Designing a minibinder for a DinB family protein

A tryptophan lies among acidic and greasy neighbours on a largely helical face of our target, a DinB family protein from a Rhodocyclaceae bacterium. Facing it is a helical binder of 90 residues. Every structure and outcome here is computed, and none has been checked by experiment.

The target: MNASTGRSEAVDWKSHFETQIDYQIWANQILFESLSGLEPSALTRPEGLFFPSIHHTVDHLHVVLDLWAARLAGRDATADFHTIRQDDWSRLKAEIQQSLRTLGHWLGDRGEEFIDGEISYHRLGCALSRSSVRDVLVHLMGHFVHHRGQISAVATRLGAPAPEMDFLFYVRDLEAAEARMRG

The starting binder: MSFDEQFRAIDAEEEEAASSPAGRPPWGDLLYLRRLLRKYRDEELLSIYAQAAQALAALSSSSSSSSSSARRRLRRAQRRLRRYLRKKRR

Computed backbone of the complex, before any changes:
Amino acid sequence: MNASTGRSEAVDWKSHFETQIDYQIWANQILFESLSGLEPSALTRPEGLFFPSIHHTVDHLHVVLDLWAARLAGRDATADFHTIRQDDWSRLKAEIQQSLRTLGHWLGDRGEEFIDGEISYHRLGCALSRSSVRDVLVHLMGHFVHHRGQISAVATRLGAPAPEMDFLFYVRDLEAAEARMRG
Amino acid sequence: MSFDEQFRAIDAEEEEAASSPAGRPPWGDLLYLRRLLRKYRDEELLSIYAQAAQALAALSSSSSSSSSSARRRLRRAQRRLRRYLRKKRR
């Protein structure tokens, strides 16, 4: 309540993270289109990334996404970061985008109380851990941005066109789509 | 089909289109409608989305006569959307 102090803008965290998830899907698509001109061997070759190749780095993003999606849903889960889980590039691209879409729908079905809460989970070899739901979502969104930046740097060195995938470009595309659809 | 099932079906169709070798960014023009679907979760918007998506797909693949028909369908979807949005403000 309280019109008195001007504290009228509660953050709508669910809407915020739904927007962020849609942004990740959009940005991933831009990156994948940039990568499409590279020879298939360039995607799997070690290129100095910590997860050594472009393919492995994208696979890592998907593994981490699924791990945290499971933990958010209350399921205990672990991950193997050493091996590639999906070695078919076309399937990997489709699966990561679908996992993001599923997370977005799943999040939309949660009550507002969920976003304000915490989750508990086991880390490999560790005691029970607890994290804020919002911190987990921030971590996931930032994790995609971090690794897309690494992939983009390698891809452009290999000759791919620079992907224009900054968040404000997404906002401009959304505004342009609004203008076109409204007529 | 429920709203949620229909919305997930739209996602699957967009992903299939984006993954094809001849694929194009299928939802660039549809970003706004998708945003509205998340916000309002309304079956009328699903109908408007489907009409716009079909028209846009026809525009991207077609001869000039097919393009005229597709453009008319798109304008109809746009008018439906404007009516919808006026109702929401009331």
């Amino acid at each position: 309540m309280n019109a008195s102090t001007g504290r009228s803008e509660a953050v709508d965290w669910k809407s915020h993270f739904e927007t962020q998830i849609d942004y990740q899907i959009w940005a991933n698509q831009i990156l994948f289109e940039s990568l499409s001109g590279l020879e298939p061997s360039a995607l799997t070759r070690p290129e100095g990334l910590f997860f050594p190749s472009i393919h492995h780095t994208v696979d890592h993003l998907h593994v981490v996404l699924d791990l945290w999606a499971a933990r958010l849903a209350g399921r205990d889960a672990t991950a193997d970061f050493h091996t590639i889980r999906q070695d078919d590039w076309s399937r990997l691209k489709a699966e990561i985008q679908q996992s993001l879409r599923t997370l977005g729908h799943w999040l939309g079905d949660r009550g507002e109380e969920f976003i304000d809460g915490e989750i508990s989970y086991h880390r490999l070899g560790c005691a029970l851990s607890r994290s804020s739901v919002r911190d987990v979502l921030v971590h996931l969104m930032g994790h995609f941005v971090h690794h897309r930046g690494q992939i983009s740097a390698v891809a452009t060195r290999l000759g791919a066109p620079a992907p224009e995938m900054d968040f404000l470009f997404y906002v401009r595309d959304l505004e342009a789509a609004e203008a076109r659809m409204r007529g | 089909m429920s709203f949620d099932e229909q919305f997930r079906a739209i996602d699957a169709e967009e992903e299939e289109a984006a993954s094809s070798p001849a694929g194009r960014p299928p939802w660039g023009d549809l970003l706004y409608l998708r945003r509205l679907l998340r916000k309002y979760r309304d079956e009328e918007l699903l109908s408007i989305y489907a009409q716009a998506a079909q028209a846009l797909a026809a525009l991207s693949s077609s001869s000039s006569s097919s393009s005229s028909s597709a453009r008319r369908r798109l304008r109809r979807a746009q008018r439906r959307l404007r009516r919808y949005l006026r109702k929401k403000r009331r």

Each trial mutates the running best, initially the starting binder, and is compared with it.

1. What happens to binding when the binder carries Y32->F + R41->K? It probably deteriorates. Y32, in helix 2, rests against target A177, E178 and R182, hydrogen-bonding to the last, while loop residue R41 pairs with target D109. The variant has no reliable placement, so we cannot separate losing the hydroxyl from exchanging the charged group. Neither mutation is kept.

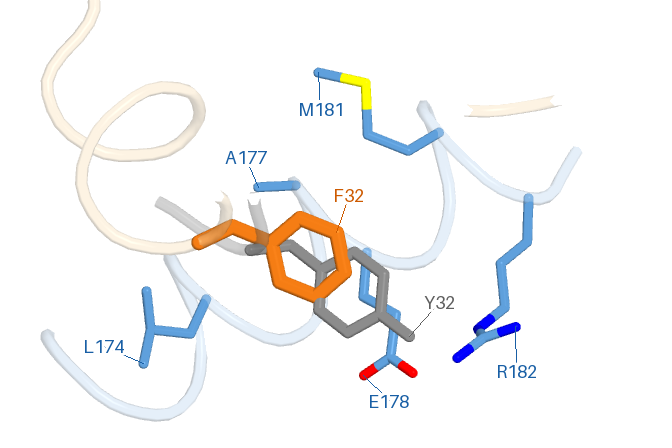
Y32->F beside target A177, E178 and R182, with the old side chain gray, the new one orange and target residues blue. Only one of the repeated predictions is pictured each time, with dashes for its possible hydrogen bonds; the text counts only contacts that most of the models share.

2. Will the target be bound less tightly after E14->S? Yes, less tightly, the prediction says. E14, in helix 1, only grazes target R101, and with serine the binding mode becomes uncertain. Perhaps a negative charge near that arginine helps even without close contact. E14 stays.

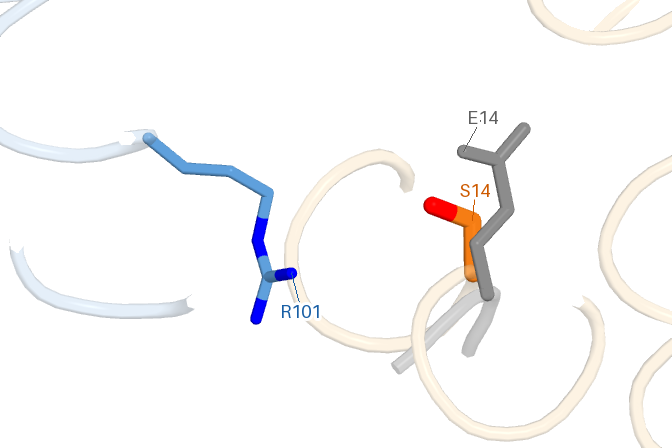
E14->S near target R101.

3. Does F7->Q + L85->I compromise recognition? Yes, predicted recognition suffers, and we discard both. F7 in helix 1 lies against target H105, and L85 in helix 4 brushes target R182. Losing the ring could matter, as could putting a branched isoleucine in a helix, but the variant offers no dependable structure to examine.

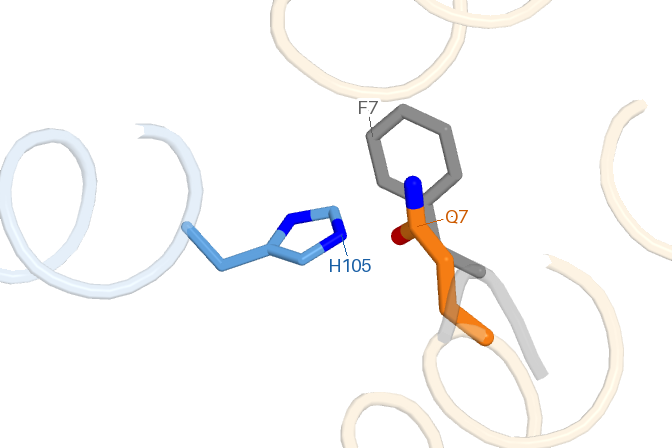
F7->Q beside target H105.

4. Is A52->F beneficial, detrimental or neutral? It is predicted to be beneficial and gives a new running best. The helix 3 alanine hardly reaches target M181, whereas phenylalanine presses against it, and aromatic rings generally suit methionine. Binder E14 also gains a salt bridge to target R101, although binder Y32 and Q78 lose hydrogen bonds.

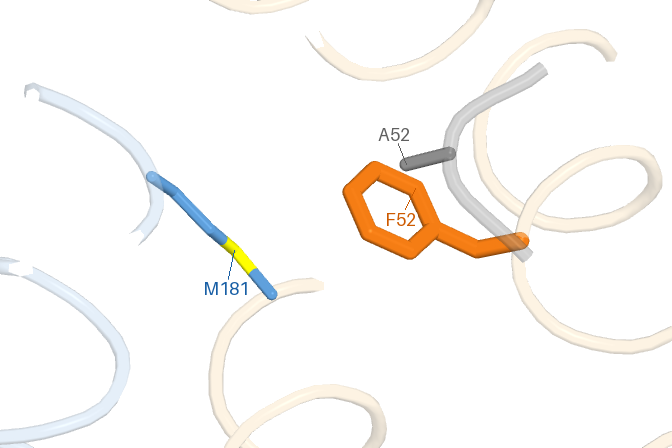
A52->F beside target M181.

5. How does S19->D alter the interaction? The modelled interaction is diminished, so serine stays. This helix 1 residue has no lasting contact with the target, and the variant cannot be placed with confidence. The contacts do not explain the result.

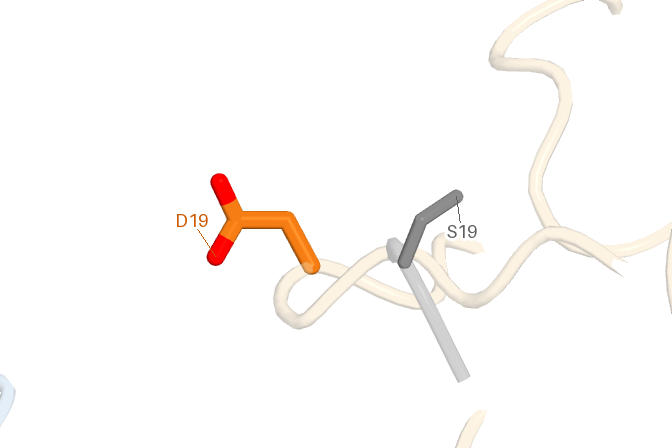
S19->D laid onto the earlier design's pose, with no target residue close enough to draw.

6. What becomes of binding with R8->Y? It probably deteriorates sharply, and the mutation is dropped. R8, in helix 1, leans on target H105 and forms a salt bridge with target D109. With tyrosine, no convincing complex emerges. A broad, rigid ring may fit poorly here.

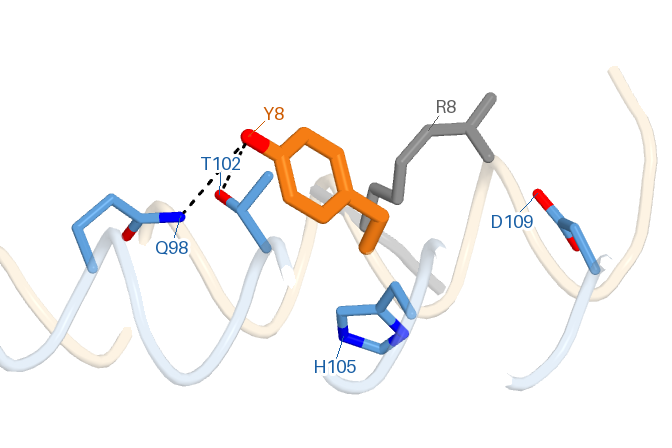
R8->Y near target H105 and D109.

7. Is the target held less tightly after W27->Y? No, more tightly in the model, and this becomes the running best. The helix 2 tryptophan merely skims target W26, Q29 and R101. Tyrosine settles against target I25, W26 and Q29 and hydrogen-bonds to R101, suggesting that the smaller ring seats better.

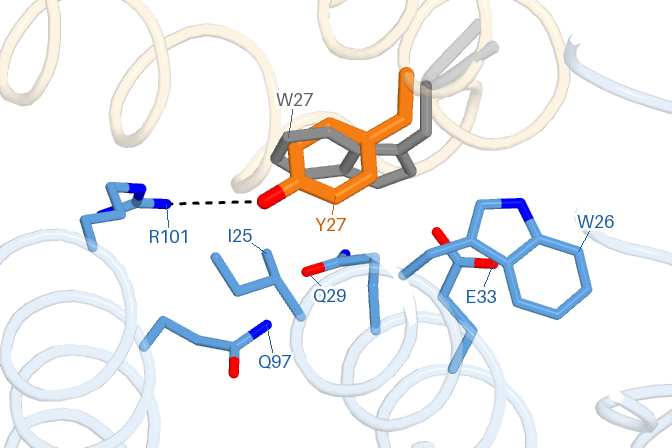
W27->Y among target I25, W26, Q29 and R101.

8. Does L81->W impair recognition? Yes, predicted recognition is badly impaired, and leucine stays. L81, in helix 4, sits against target M181, while the tryptophan variant finds no trustworthy position. The large ring probably overfills the space.

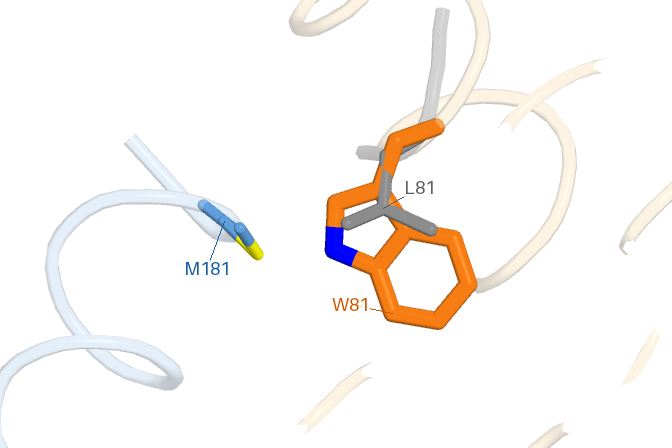
L81->W beside target M181.

9. Which word fits G28->A + L31->F: beneficial, detrimental or neutral? Beneficial, by prediction, and both helix 2 mutations are carried forward. G28 only brushes target L174 and A177, whereas alanine, which also favors helices, rests on target D173. L31 contacts target W26, and phenylalanine extends that to D22, I25 and Y170. Binder Y27 loses its contact with I25 and its hydrogen bond to R101. This trial alone cannot divide the credit.

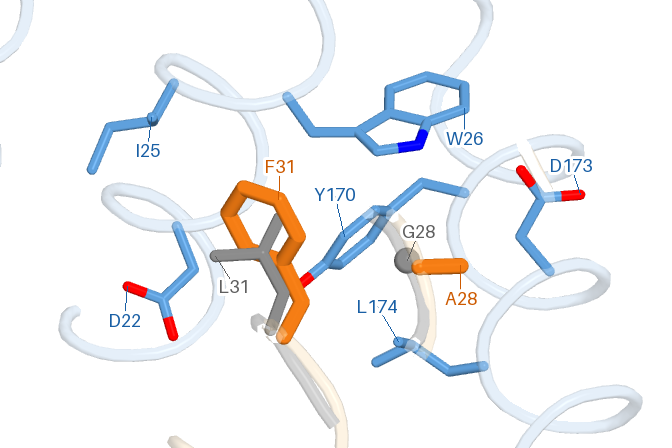
L31->F + G28->A near target D22, I25, W26, Y170 and D173.

10. How does R8->A + E16->A + P26->L change the interaction? The computed interaction is enhanced, and all three join the running best. A8 still touches target H105 without arginine's bridge to D109, so losing that bridge is unlikely to explain trial 6 by itself. Binder position 16, in helix 1, stays clear of the target. In helix 2, L26 reaches target R180, where proline had no steady contact, and binder R24 now pairs with target E33. No single mutation can claim the gain.

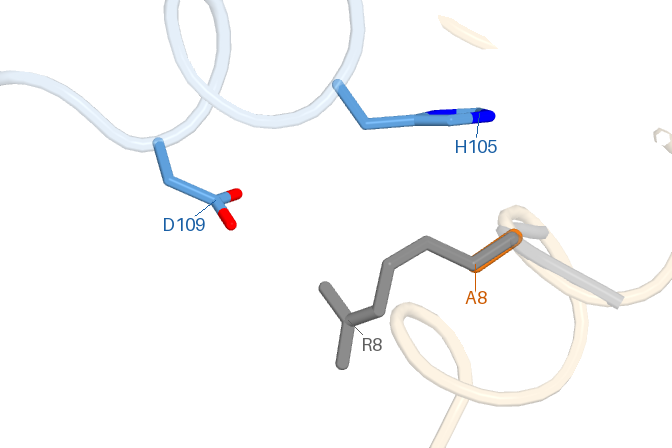
R8->A near target H105 and D109.

11. What happens to binding with Y32->W? It probably stays about level. Both rings lie across target A177, E178 and M181, so this helix 2 position seems to accept extra bulk without rewarding it. The running best keeps tyrosine.

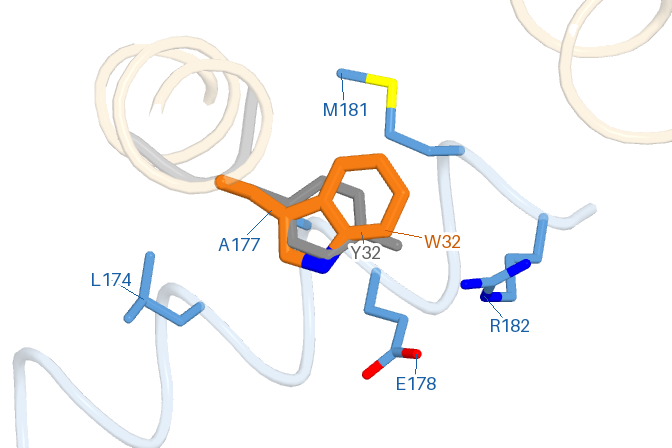
Y32->W against target A177, E178 and M181.

12. Will the target be bound less tightly after R34->M + R38->N + L81->F? Yes, far less tightly in the prediction, and none is kept. Both helix 2 arginines form salt bridges with target D22, R38 also lies along target E18, and L81 meets target M181. The variant has no credible placement. Lost charge and crowding near the methionine are both plausible causes.

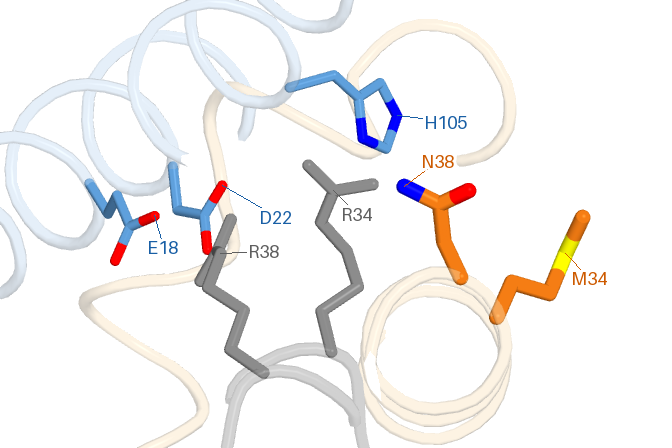
R38->N + R34->M laid onto the earlier design's pose, near target E18 and D22.

13. Does R34->Y compromise recognition? Yes, severely, according to the model, so arginine stays. The salt bridge to target D22 disappears, and tyrosine lies against target I25 and R101 instead. The whole binder shifts, with its D11 losing hold of target Q98 and R101. The charge pair apparently helps keep the binder in register.

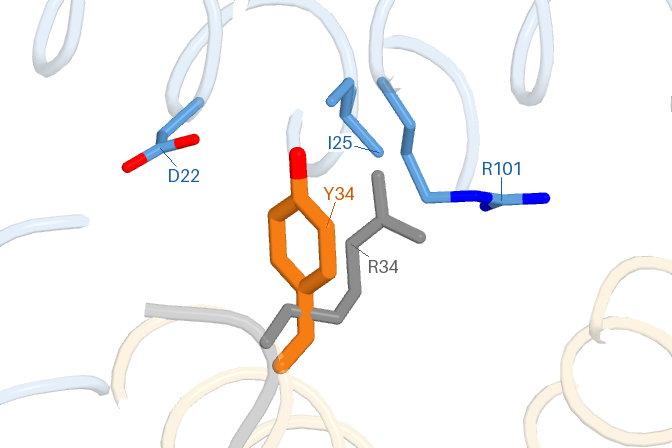
R34->Y near target D22, I25 and R101, with the old binder laid onto the new pose.

14. Would you call A8->G + R38->T beneficial, detrimental or neutral? The prediction is detrimental, and we keep neither. Glycine scarcely touches target H105, which alanine packs against, and it may loosen helix 1. Threonine still meets target E18 but cannot keep the salt bridge to D22. Either could account for the decline.

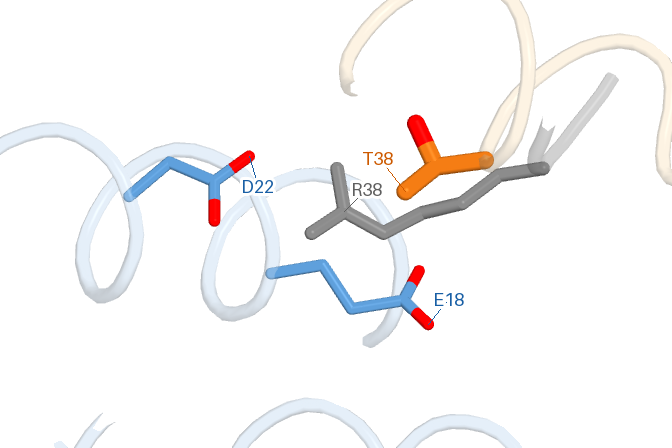
R38->T near target E18 and D22.

15. How does F31->L affect the interaction? The predicted interaction is diminished, so F31 remains. Leucine retains target W26 but gives up D22, I25 and Y170. Because this reverses one mutation from trial 9 while A28 stays, it shows that the phenylalanine contributes in its own right, probably by filling this largely hydrophobic patch.

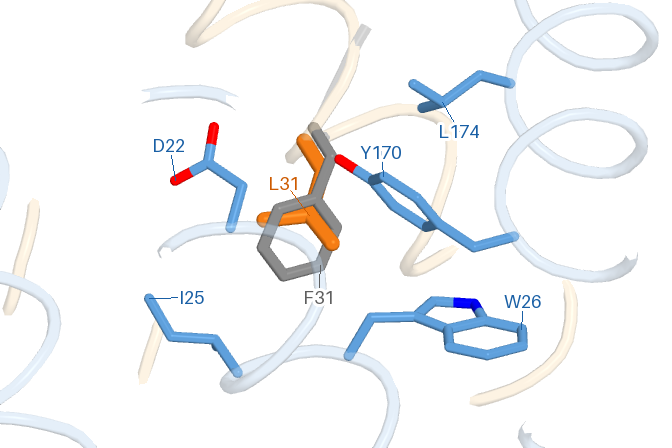
F31->L among target D22, I25, W26 and Y170.

16. What does R38->Y do to binding? Binding probably deteriorates greatly, and R38 is retained. Tyrosine keeps contact with target E18 and reaches G104, but the salt bridge to D22 is gone. As with the other replacements here, a neutral side chain seems a poor answer to an acidic patch.

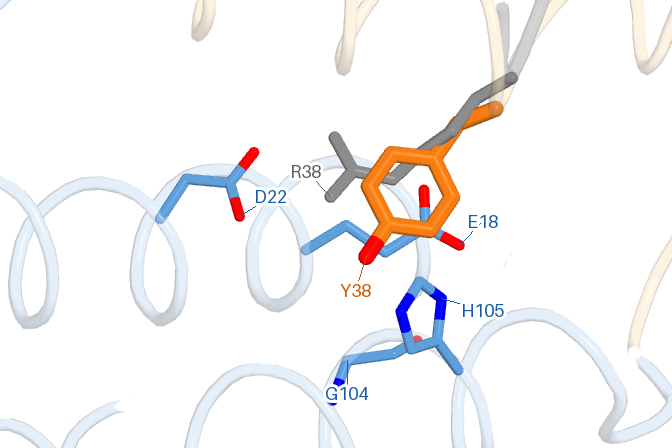
R38->Y near target E18, D22 and G104.

17. Is the target bound less tightly after D29->F? No, it is expected to be bound more tightly, giving a new running best. The helix 2 aspartate touches target A177 and M181 and pairs with R180. Phenylalanine gives up that salt bridge but covers the same nonpolar residues, which likely suit it better. Binder R24 also moves from target E33 to I30 and the backbone of E164.

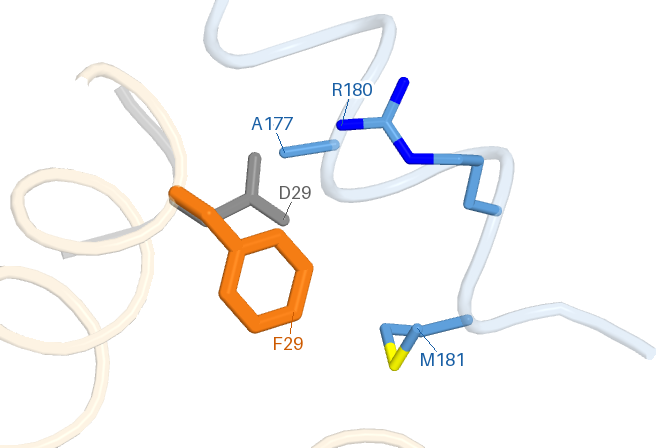
D29->F near target A177, R180 and M181.

18. Does Y27->W weaken recognition? Yes, predicted recognition is weaker, and tyrosine stays. Tryptophan keeps target Q29 but loses W26, and binder R24 loses its hydrogen bond to target E164. This agrees with trial 7 even though Y27 no longer bonds to target R101, which points to ring fit as the reason.

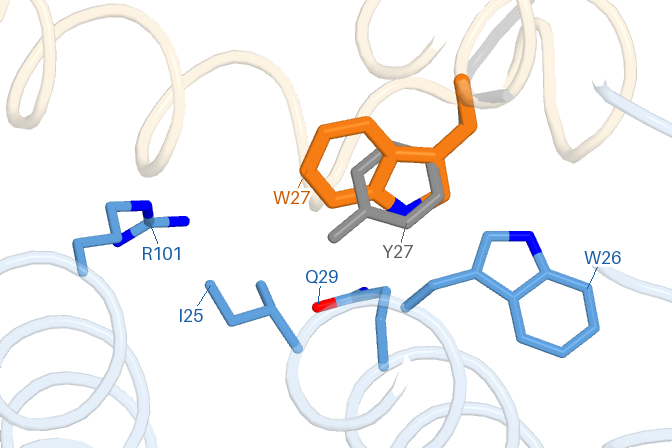
Y27->W near target W26 and Q29.

The overall best comes from trial 17 and carries R8->A + E16->A + P26->L + W27->Y + G28->A + D29->F + L31->F + A52->F. Its modelled interface is confident, and its predicted binding is far better than the starting binder's.

The final binder: MSFDEQFAAIDAEEEAAASSPAGRPLYAFLFYLRRLLRKYRDEELLSIYAQFAQALAALSSSSSSSSSSARRRLRRAQRRLRRYLRKKRR

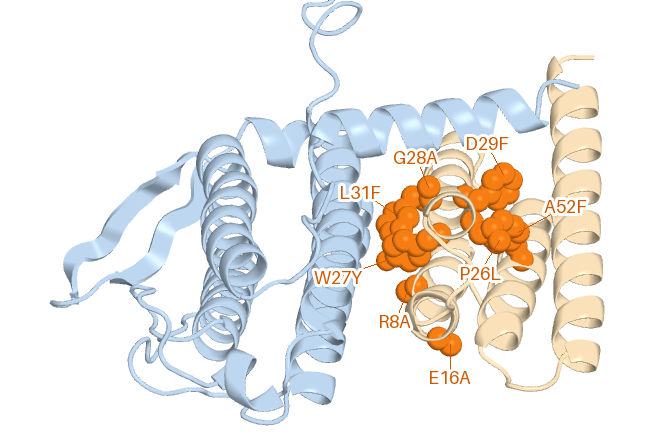
The final complex, with the target pale blue, the binder pale orange and side chains that differ from the start as orange spheres.

So what does this target want? The predictions favor a binder whose helix 2 presents well-fitted aromatic rings. Around target W26, that means tyrosine at binder position 27 and phenylalanine at 31. Over target A177 and M181, it means phenylalanine at 29 and either tyrosine or tryptophan at 32. Leucine at 81 helps enclose the methionine. Phenylalanine at 52 is favored too, although its direct contact does not persist in the final model.

Around these rings, the predictions favor complementary charge: arginines at binder positions 34 and 38 for the acidic patch of target D22 and E18, and acidic helix 1 residues, notably E14, facing target R101. Binder F7 and A8 cover target H105, though neither is tested in isolation.

The predictions argue against neutralizing those arginines, shrinking F31 to leucine, or placing aspartate at binder position 19. They also disfavor tyrosine at 8 and tryptophan at 27 or 81, so a larger ring appears useful only where there is room to seat it.